The starting design is a nanobody (VHH) of 117 residues, with this sequence: QVQLVESGGGLVQPGGSLRLSCAASRSVSDFEYVGWYRQAPGKERESVASHFVGDIIYYADSVKGRFTISRDNAKNTVYLQMNSLKPEDTAVYYCTTTTGDDRPSSWGQGTQVTVSS

Its target is a DUF4143 domain-containing protein from Bacteroidota, shown here as what may be a single domain: MQSSAEVDILYPHQGIVIPIEIKSGSTGSLKSLHQFIDVSDHPYAIRMYAGKFNLERAMTPGKKPYLLLNLPYYLGTLLPLYAEWLITQKL

The predicted pose of the binder on its target:
């Protein structure tokens, strides 16, 4: 149970905690991120990866909708800006 | 504090075009983020287009390919070019920015866009 909620970064922002997963290869699991979202009061998550900037409307295996910000690694120093923007987005 | 004034709205037929302007009280080159939002009667305000520092641009799926956000540093103005307009684009459009604040600042009066035959 505890291991299933271990995301790479827990980022506190504006009174909520945004789970952040870092994808290190061509494959990567969002299992821990999904487990965190399933018990969260908010629908926001971030995945840092080597792809393009993209905001994705996603769903956990438990059928909980959430917003997943796919953030290119080179934008990581701007995380506070993107987190603030993300929480203004609606499902 | 940045003051933003929207203009350029109007009545247009479906398939038409409009260019919205957002005049700023300070240099638009200083903005880390500029965005256009819209609100239709009885609906929540929704993000339409976002332009971050470093030329990262996001468009809502409903407007992707039809709307273009841009900045003109010489005129201290942000634009939203809206092409192929549809009745569902009818809304009051607002611009907003951040220059170090964590949230968009206050919302002004906006500019009305009405797409109707």
């Amino acid at each position: 149970m505890q291991s299933s909620a271990e995301v790479d970064i827990l980022y506190p922002h504006q009174g909520i905690v945004i789970p952040i997963e870092i994808k290190s290869g061509s494959t990567g699991s969002l299992k821990s991120l999904h487990q965190f979202i399933d018990v969260s009061d908010h629908p926001y998550a971030i995945r840092m990866y080597a792809g393009k900037f993209n905001l994705e409307r996603a769903m956990t295996p438990g059928k909980k909708p959430y917003l997943l910000l796919n953030l290119p690694y080179y934008l990581g120093t701007l995380l506070p800006l993107y987190a603030e923007w993300l929480i203004t987005q609606k499902l | 504090q940045v003051q933003l004034v929207e203009s350029g709205g109007g009545l247009v037929q479906p398939g038409g075009s409009l260019r919205l302007s957002c005049a700023a009280s300070r240099s638009v080159s200083d903005f880390e983020y500029v965005g256009w939002y819209r609100q239709a009667p009885g609906k929540e305000r929704e993000s339409v287009a976002s332009h971050f520092v470093g030329d990262i641009i996001y468009y809502a799926d409903s407007v992707k390919g039809r709307f273009t956000i841009s900045r003109d540093n010489a005129k201290n103005t942000v634009y939203l070019q809206m092409n192929s307009l549809k009745p569902e684009d009818t809304a009051v459009y607002y611009c907003t920015t951040t220059t170090g604040d964590d949230r968009p600042s206050s919302w002004g009066q906006g500019t009305q866009v009405t797409v109707s035959s």

Nothing here has been tested in a laboratory, so every structure and every effect on binding is a model's prediction. Residues are numbered sequentially along each chain, not by an antibody scheme.

The nanobody sits on a largely hydrophobic surface formed by target helices and the neighbouring loops and strand. In CDR2, Ser50 rests against target Trp85 and hydrogen-bonds to it, while Phe52 covers target Leu81, Tyr82 and Trp85. Binder Val53 meets target Leu78, Ile56 meets target Phe53 and Leu75, and Tyr58 lies across target Phe53, Leu55 and Trp85. Tyr33 of CDR1 leans on target Leu81 and Trp85, framework Tyr37 hydrogen-bonds to target Thr88, and Arg103 of CDR3 lies against target Glu84. Each variant changes one binder residue in the running best, which is at first the starting design.

What does Tyr33→Leu do in CDR1?

The variant is predicted to bind far worse and is set aside. Tyrosine rests on target Leu81 and Trp85, whereas with leucine the nanobody has no reliable placement. Leucine is hydrophobic too, so the missing ingredient may be the reach and flat face of the ring.

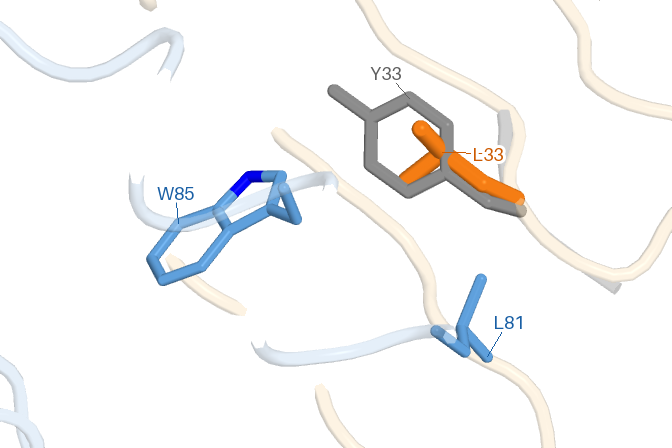
Tyr33→Leu is overlaid on the earlier pose, with the old side chain gray, the new one orange and target Leu81 and Trp85 blue. Here and below, any dashes link polar atoms that lie close in one sampled model; only those that persist from model to model count as bonds in the text.

How does Asp102→Gly fare in CDR3?

It is predicted to bind worse, so aspartate stays. Asp102 only grazes target Glu84, yet the glycine variant cannot be positioned with confidence. So faint a contact explains little, though glycine may loosen the loop.

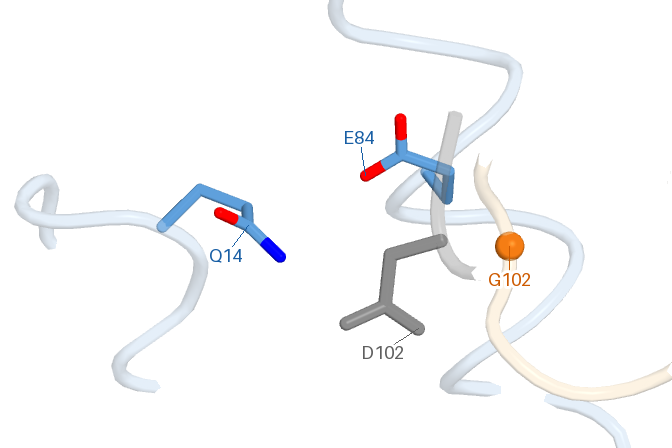
Asp102→Gly is overlaid on the earlier pose beside target Gln14 and Glu84.

What comes of Glu32→Gly in CDR1?

Predicted binding is far worse, and the change is dropped. The glutamate just brushes target Leu81, and without it the pose becomes uncertain. Added backbone freedom right beside binder Tyr33 is a possible cause.

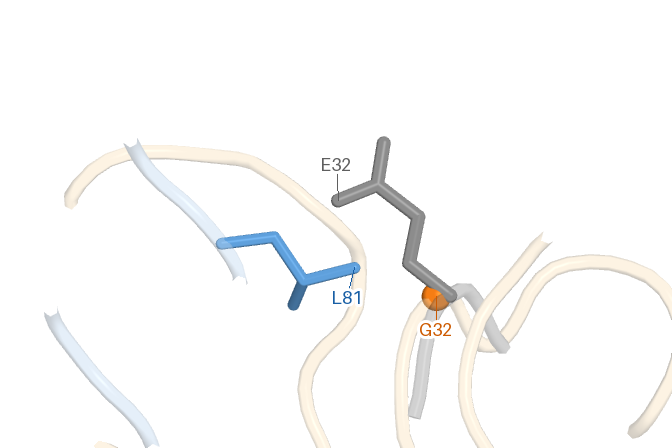
Glu32→Gly is placed on the earlier pose next to target Leu81.

What happens with Phe52→Met in CDR2?

This variant is predicted to bind worse and is not kept. Phenylalanine spans target Leu81, Tyr82 and Trp85. Methionine holds the first two but loses the tryptophan, and the nanobody sits differently. A flexible chain seems a poor substitute for a rigid ring among these aromatic neighbours.

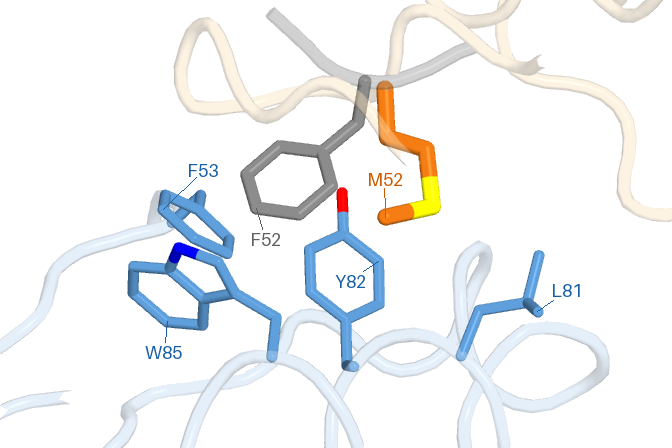
Phe52→Met is shown with target Phe53, Leu81, Tyr82 and Trp85.

What about Glu32→Tyr in CDR1?

It is predicted to bind about as well, and the starting design remains the running best. In place of glutamate's light touch on target Leu81, tyrosine settles against target Leu78, and binder Thr98 now presses on target Leu81. New contacts evidently need not bring a gain. Taken with the glycine result, this suggests that having a side chain here matters more than its charge.

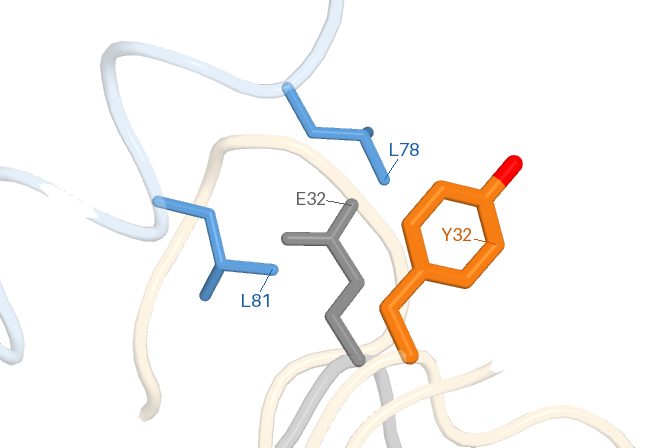
Glu32→Tyr appears beside target Leu78 and Leu81.

How does Tyr58→Lys in CDR2 turn out?

The lysine variant is predicted to bind far worse and is discarded. Tyrosine lies over target Phe53, Leu55 and Trp85, but with lysine no dependable pose emerges. A narrow, charged side chain probably covers this oily patch badly and is costly to remove from water.

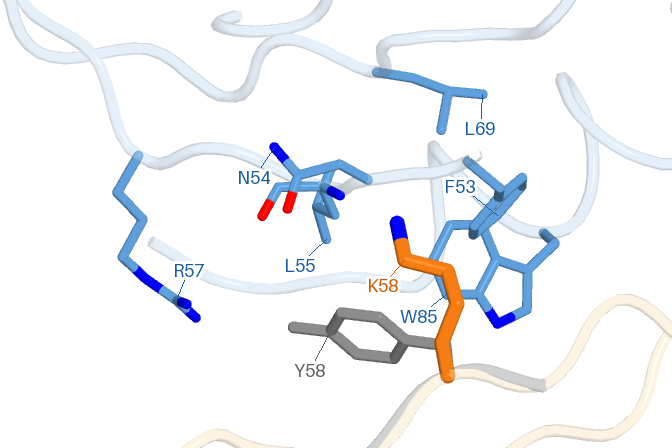
Tyr58→Lys is overlaid on the earlier pose with target Phe53, Asn54, Leu55, Arg57, Leu69 and Trp85.

What does Thr98→Leu do in CDR3?

The variant is predicted to bind far better and becomes the running best. Threonine only skims target Leu81, while leucine fits against target Glu84 and Trp85. Framework Ser47 also gains a hydrogen bond to target Gln89. The longer, nonpolar side chain probably fills space along the helix that threonine cannot reach.

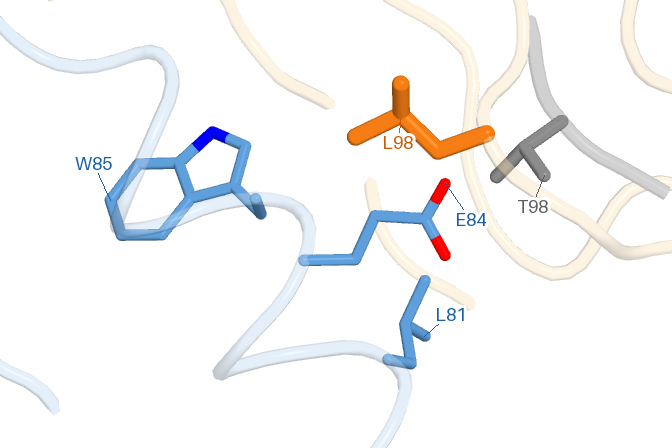
Thr98→Leu is shown with target Leu81, Glu84 and Trp85.

With Leu98 in place, how does Phe52→Met fare?

Here it is predicted to bind far worse, so phenylalanine stays. In the running best this CDR2 ring touches target Phe53, Leu81, Tyr82 and Trp85. Methionine retains only Leu81 and Tyr82, and the pose shifts again, suggesting that the ring helps set the nanobody's orientation.

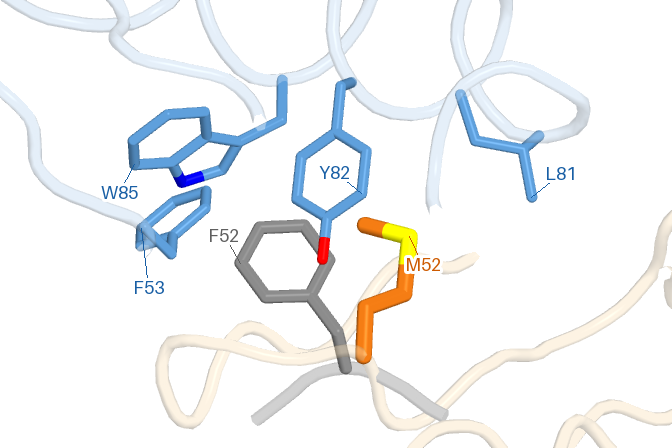
Phe52→Met appears among target Phe53, Leu81, Tyr82 and Trp85.

What is the effect of Ser50→Pro in CDR2?

Modelled binding is far worse, and serine is retained. Proline still rests on target Trp85 but loses serine's hydrogen bond to it. Binder Ser47 switches its hydrogen bond from target Gln89 to Trp85, and binder Tyr58 gains one to the backbone of target Leu55. These apparently cannot make up for the missing hydroxyl, or for any strain from proline's ring.

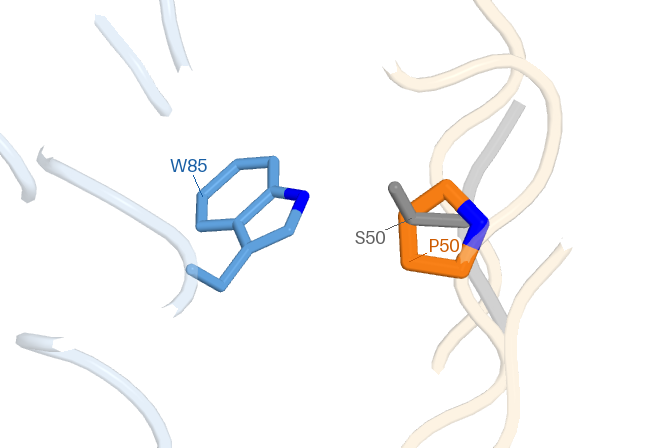
Ser50→Pro is shown against target Trp85.

What about Phe52→Val in the same loop?

It is predicted to bind far worse and goes no further. Where phenylalanine bridges target Phe53, Leu81, Tyr82 and Trp85, valine leaves the nanobody's position in doubt. As with methionine, hydrophobicity without a broad ring appears insufficient.

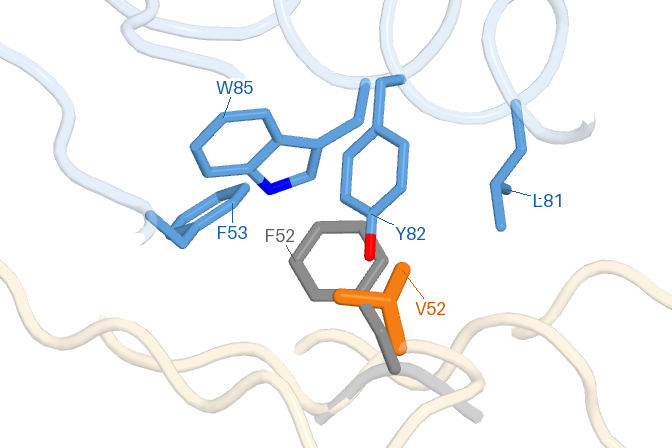
Phe52→Val is placed on the earlier pose with target Phe53, Leu81, Tyr82 and Trp85.

How does Ser50→Asn in CDR2 compare?

Asparagine is predicted to make binding far worse and is not adopted. Serine's hydrogen bond and packing with target Trp85 give way to a glancing contact with target Leu81. Binder Ser47 also loses its bond to target Gln89, and binder Tyr58 leaves target Phe53. Both replacements for serine break its bond to the tryptophan, which points to a snug site suited to a small hydroxyl.

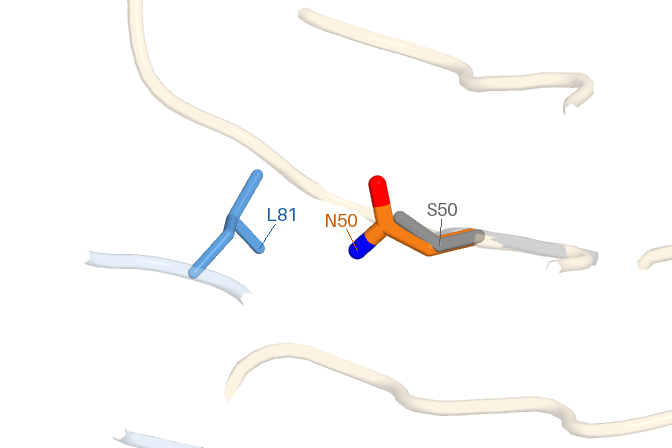
Ser50→Asn is shown near target Leu81, with the old binder laid onto the new pose.

What comes of Leu98→Ile in CDR3?

The variant is predicted to bind worse, so leucine carries on. Isoleucine keeps the contacts with target Glu84 and Trp85 and adds Leu81, but binder Arg103 loses a salt bridge to target Glu84. Like the original threonine, isoleucine branches close to the backbone, a shape that may suit this position less well.

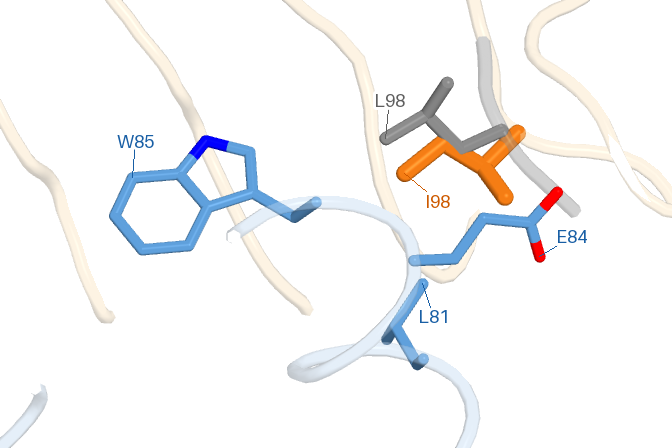
Leu98→Ile appears with target Leu81, Glu84 and Trp85.

What happens with Tyr33→Ile in CDR1?

Predicted binding is far worse, leaving the running best unchanged. Tyrosine lies against target Trp85 in this design, and the isoleucine variant has no trustworthy pose. The result echoes leucine at position 33, suggesting that a branched aliphatic group cannot replace the ring.

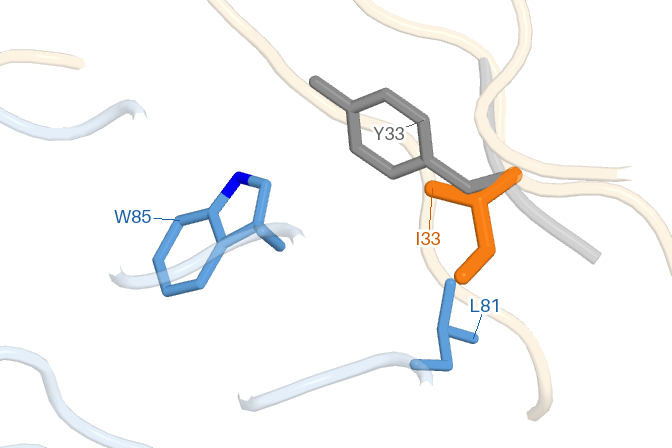
Tyr33→Ile is overlaid on the earlier pose beside target Leu81 and Trp85.

What about Val28→Ile in the same loop?

It is predicted to bind better, and Ile28 joins Leu98 in the running best. Neither valine nor isoleucine makes lasting contact with the target, so the contacts do not explain the gain. The extra carbon might improve packing within the nanobody and steady CDR1.

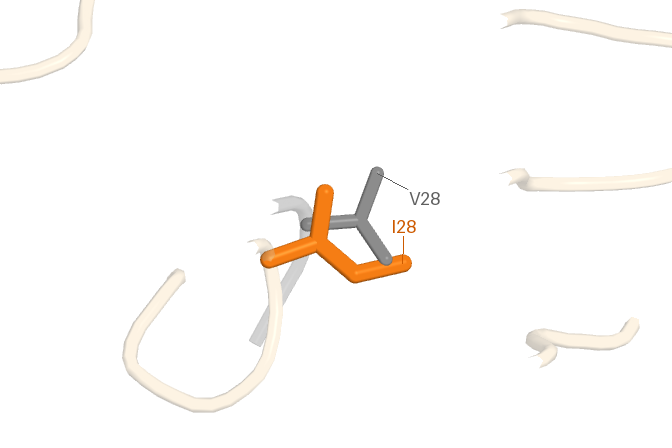
Val28→Ile is shown with no target residue close enough to draw.

With Ile28 and Leu98 in place, what does Tyr33→Leu do?

Once more it is predicted to bind far worse and is dropped. Tyrosine touches target Leu81 and Trp85, while leucine reaches only Trp85. Binder Glu32 moves against target Leu81, but binder Tyr58 loses target Phe53 and binder Leu98 loses target Trp85. Removing the ring seems to disturb packing well beyond its own site.

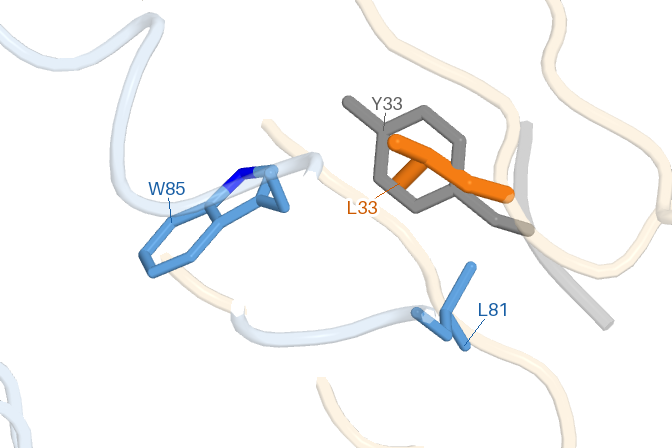
Tyr33→Leu is shown with target Leu81 and Trp85.

How does Gly100→Ala in CDR3 turn out?

The alanine variant is predicted to bind far worse, so glycine stays. Neither residue consistently touches the target, although binder Tyr58 parts from target Phe53. The effect is presumably indirect, perhaps because the loop needs a backbone bend that glycine adopts more easily.

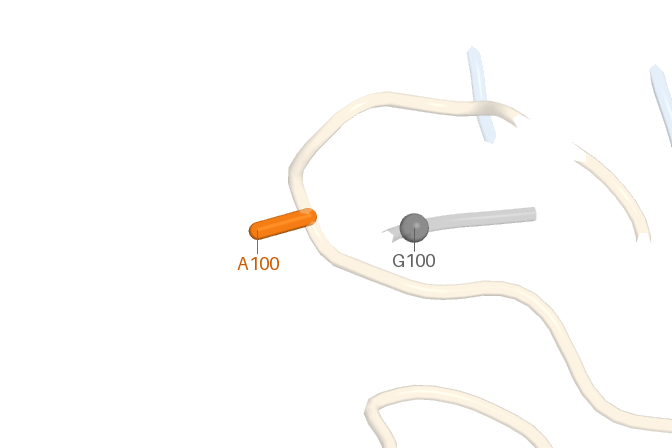
Gly100→Ala appears with no target residue near enough to be drawn.

What is the effect of Asp102→Gly on this running best?

This time it is predicted to bind far worse, and it is set aside. The CDR3 aspartate has no persistent target contact here, yet glycine again leaves the pose uncertain. Both results would fit a role for Asp102 in holding the loop's shape.

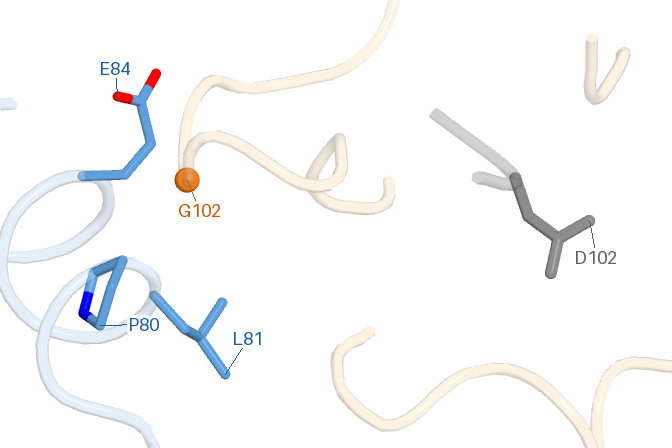
Asp102→Gly is placed on the earlier pose near target Pro80, Leu81 and Glu84.

What comes of Thr99→Gly in CDR3?

Modelled binding is far worse, and threonine is kept. Threonine hardly reaches target Glu84, whereas glycine hydrogen-bonds to it through the backbone. However, binder Phe52 loses contact with target Leu81, and framework Asp61 loses a salt bridge to target Arg57. The local bond seems to come at the expense of the wider fit.

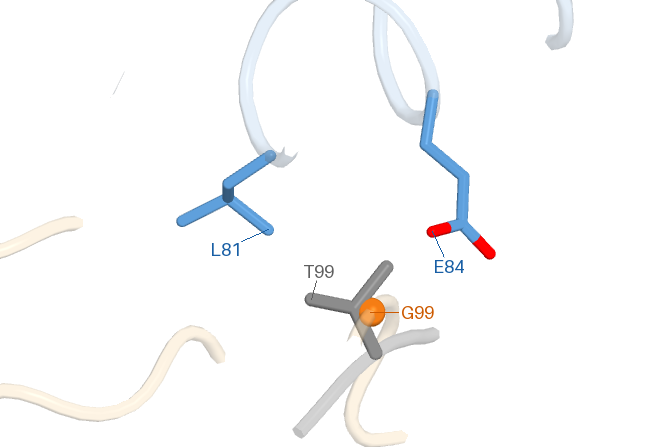
Thr99→Gly is shown beside target Leu81 and Glu84.

How does Tyr33→Trp fare in CDR1?

It is predicted to bind far worse and is not carried forward. Tyrosine fits against target Leu81 and Trp85, but the tryptophan variant cannot be placed reliably. Since leucine and isoleucine also do poorly, the site may need a ring of tyrosine's size, or possibly its hydroxyl.

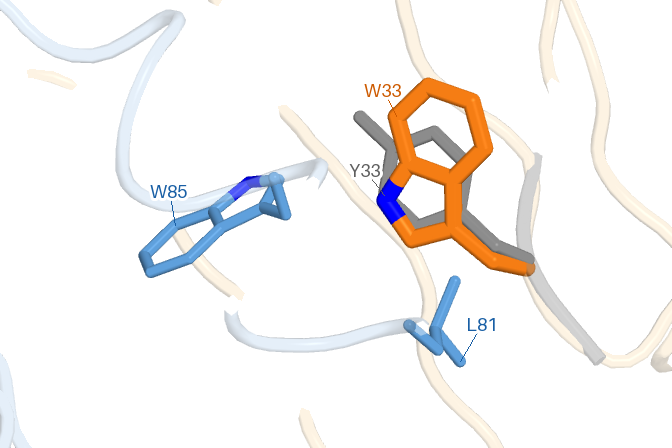
Tyr33→Trp is overlaid on the earlier pose with target Leu81 and Trp85.

Which design is best overall?

The one carrying Val28→Ile and Thr98→Leu is predicted to bind far better than the start, and its interface is modelled with confidence. Its sequence is: QVQLVESGGGLVQPGGSLRLSCAASRSISDFEYVGWYRQAPGKERESVASHFVGDIIYYADSVKGRFTISRDNAKNTVYLQMNSLKPEDTAVYYCTTLTGDDRPSSWGQGTQVTVSS

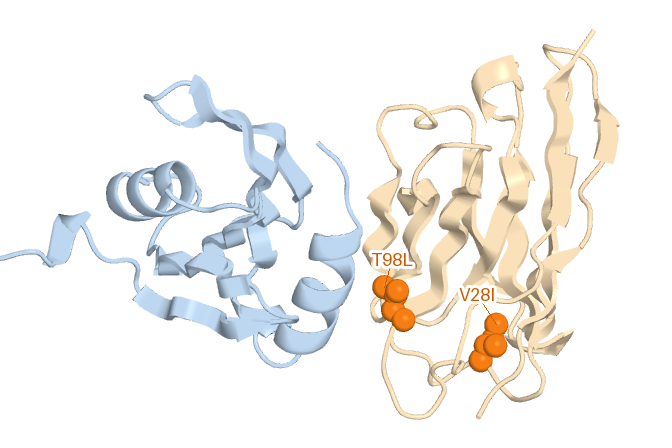
The final complex shows the target in pale blue and the binder in pale orange, with Val28→Ile and Thr98→Leu as orange spheres.

What does this target want from a binder?

The predictions favor surrounding target Trp85 and its hydrophobic neighbours with side chains of the right shape. On the binder, that means the rings of Tyr33, Phe52 and Tyr58, a small hydrogen-bonding serine at 50, and leucine over threonine or isoleucine at 98. Binder Ile56 extends the patch to target Phe53 and Leu75. The framework adds polar contacts, with Tyr37 and Ser47 hydrogen-bonding to target Thr88 and Gln89, and Asp61 pairing with target Arg57, though no variant tests these positions or Ile56 directly.

At binder positions with little or no target contact, the predictions favor isoleucine at 28, glutamate or tyrosine at 32, and keeping Thr99, Gly100 and Asp102, plausibly for loop shape. They argue against trading the interface rings for aliphatic or charged chains, enlarging Tyr33 to tryptophan, putting proline or asparagine at 50, and introducing glycine at 32, 99 or 102.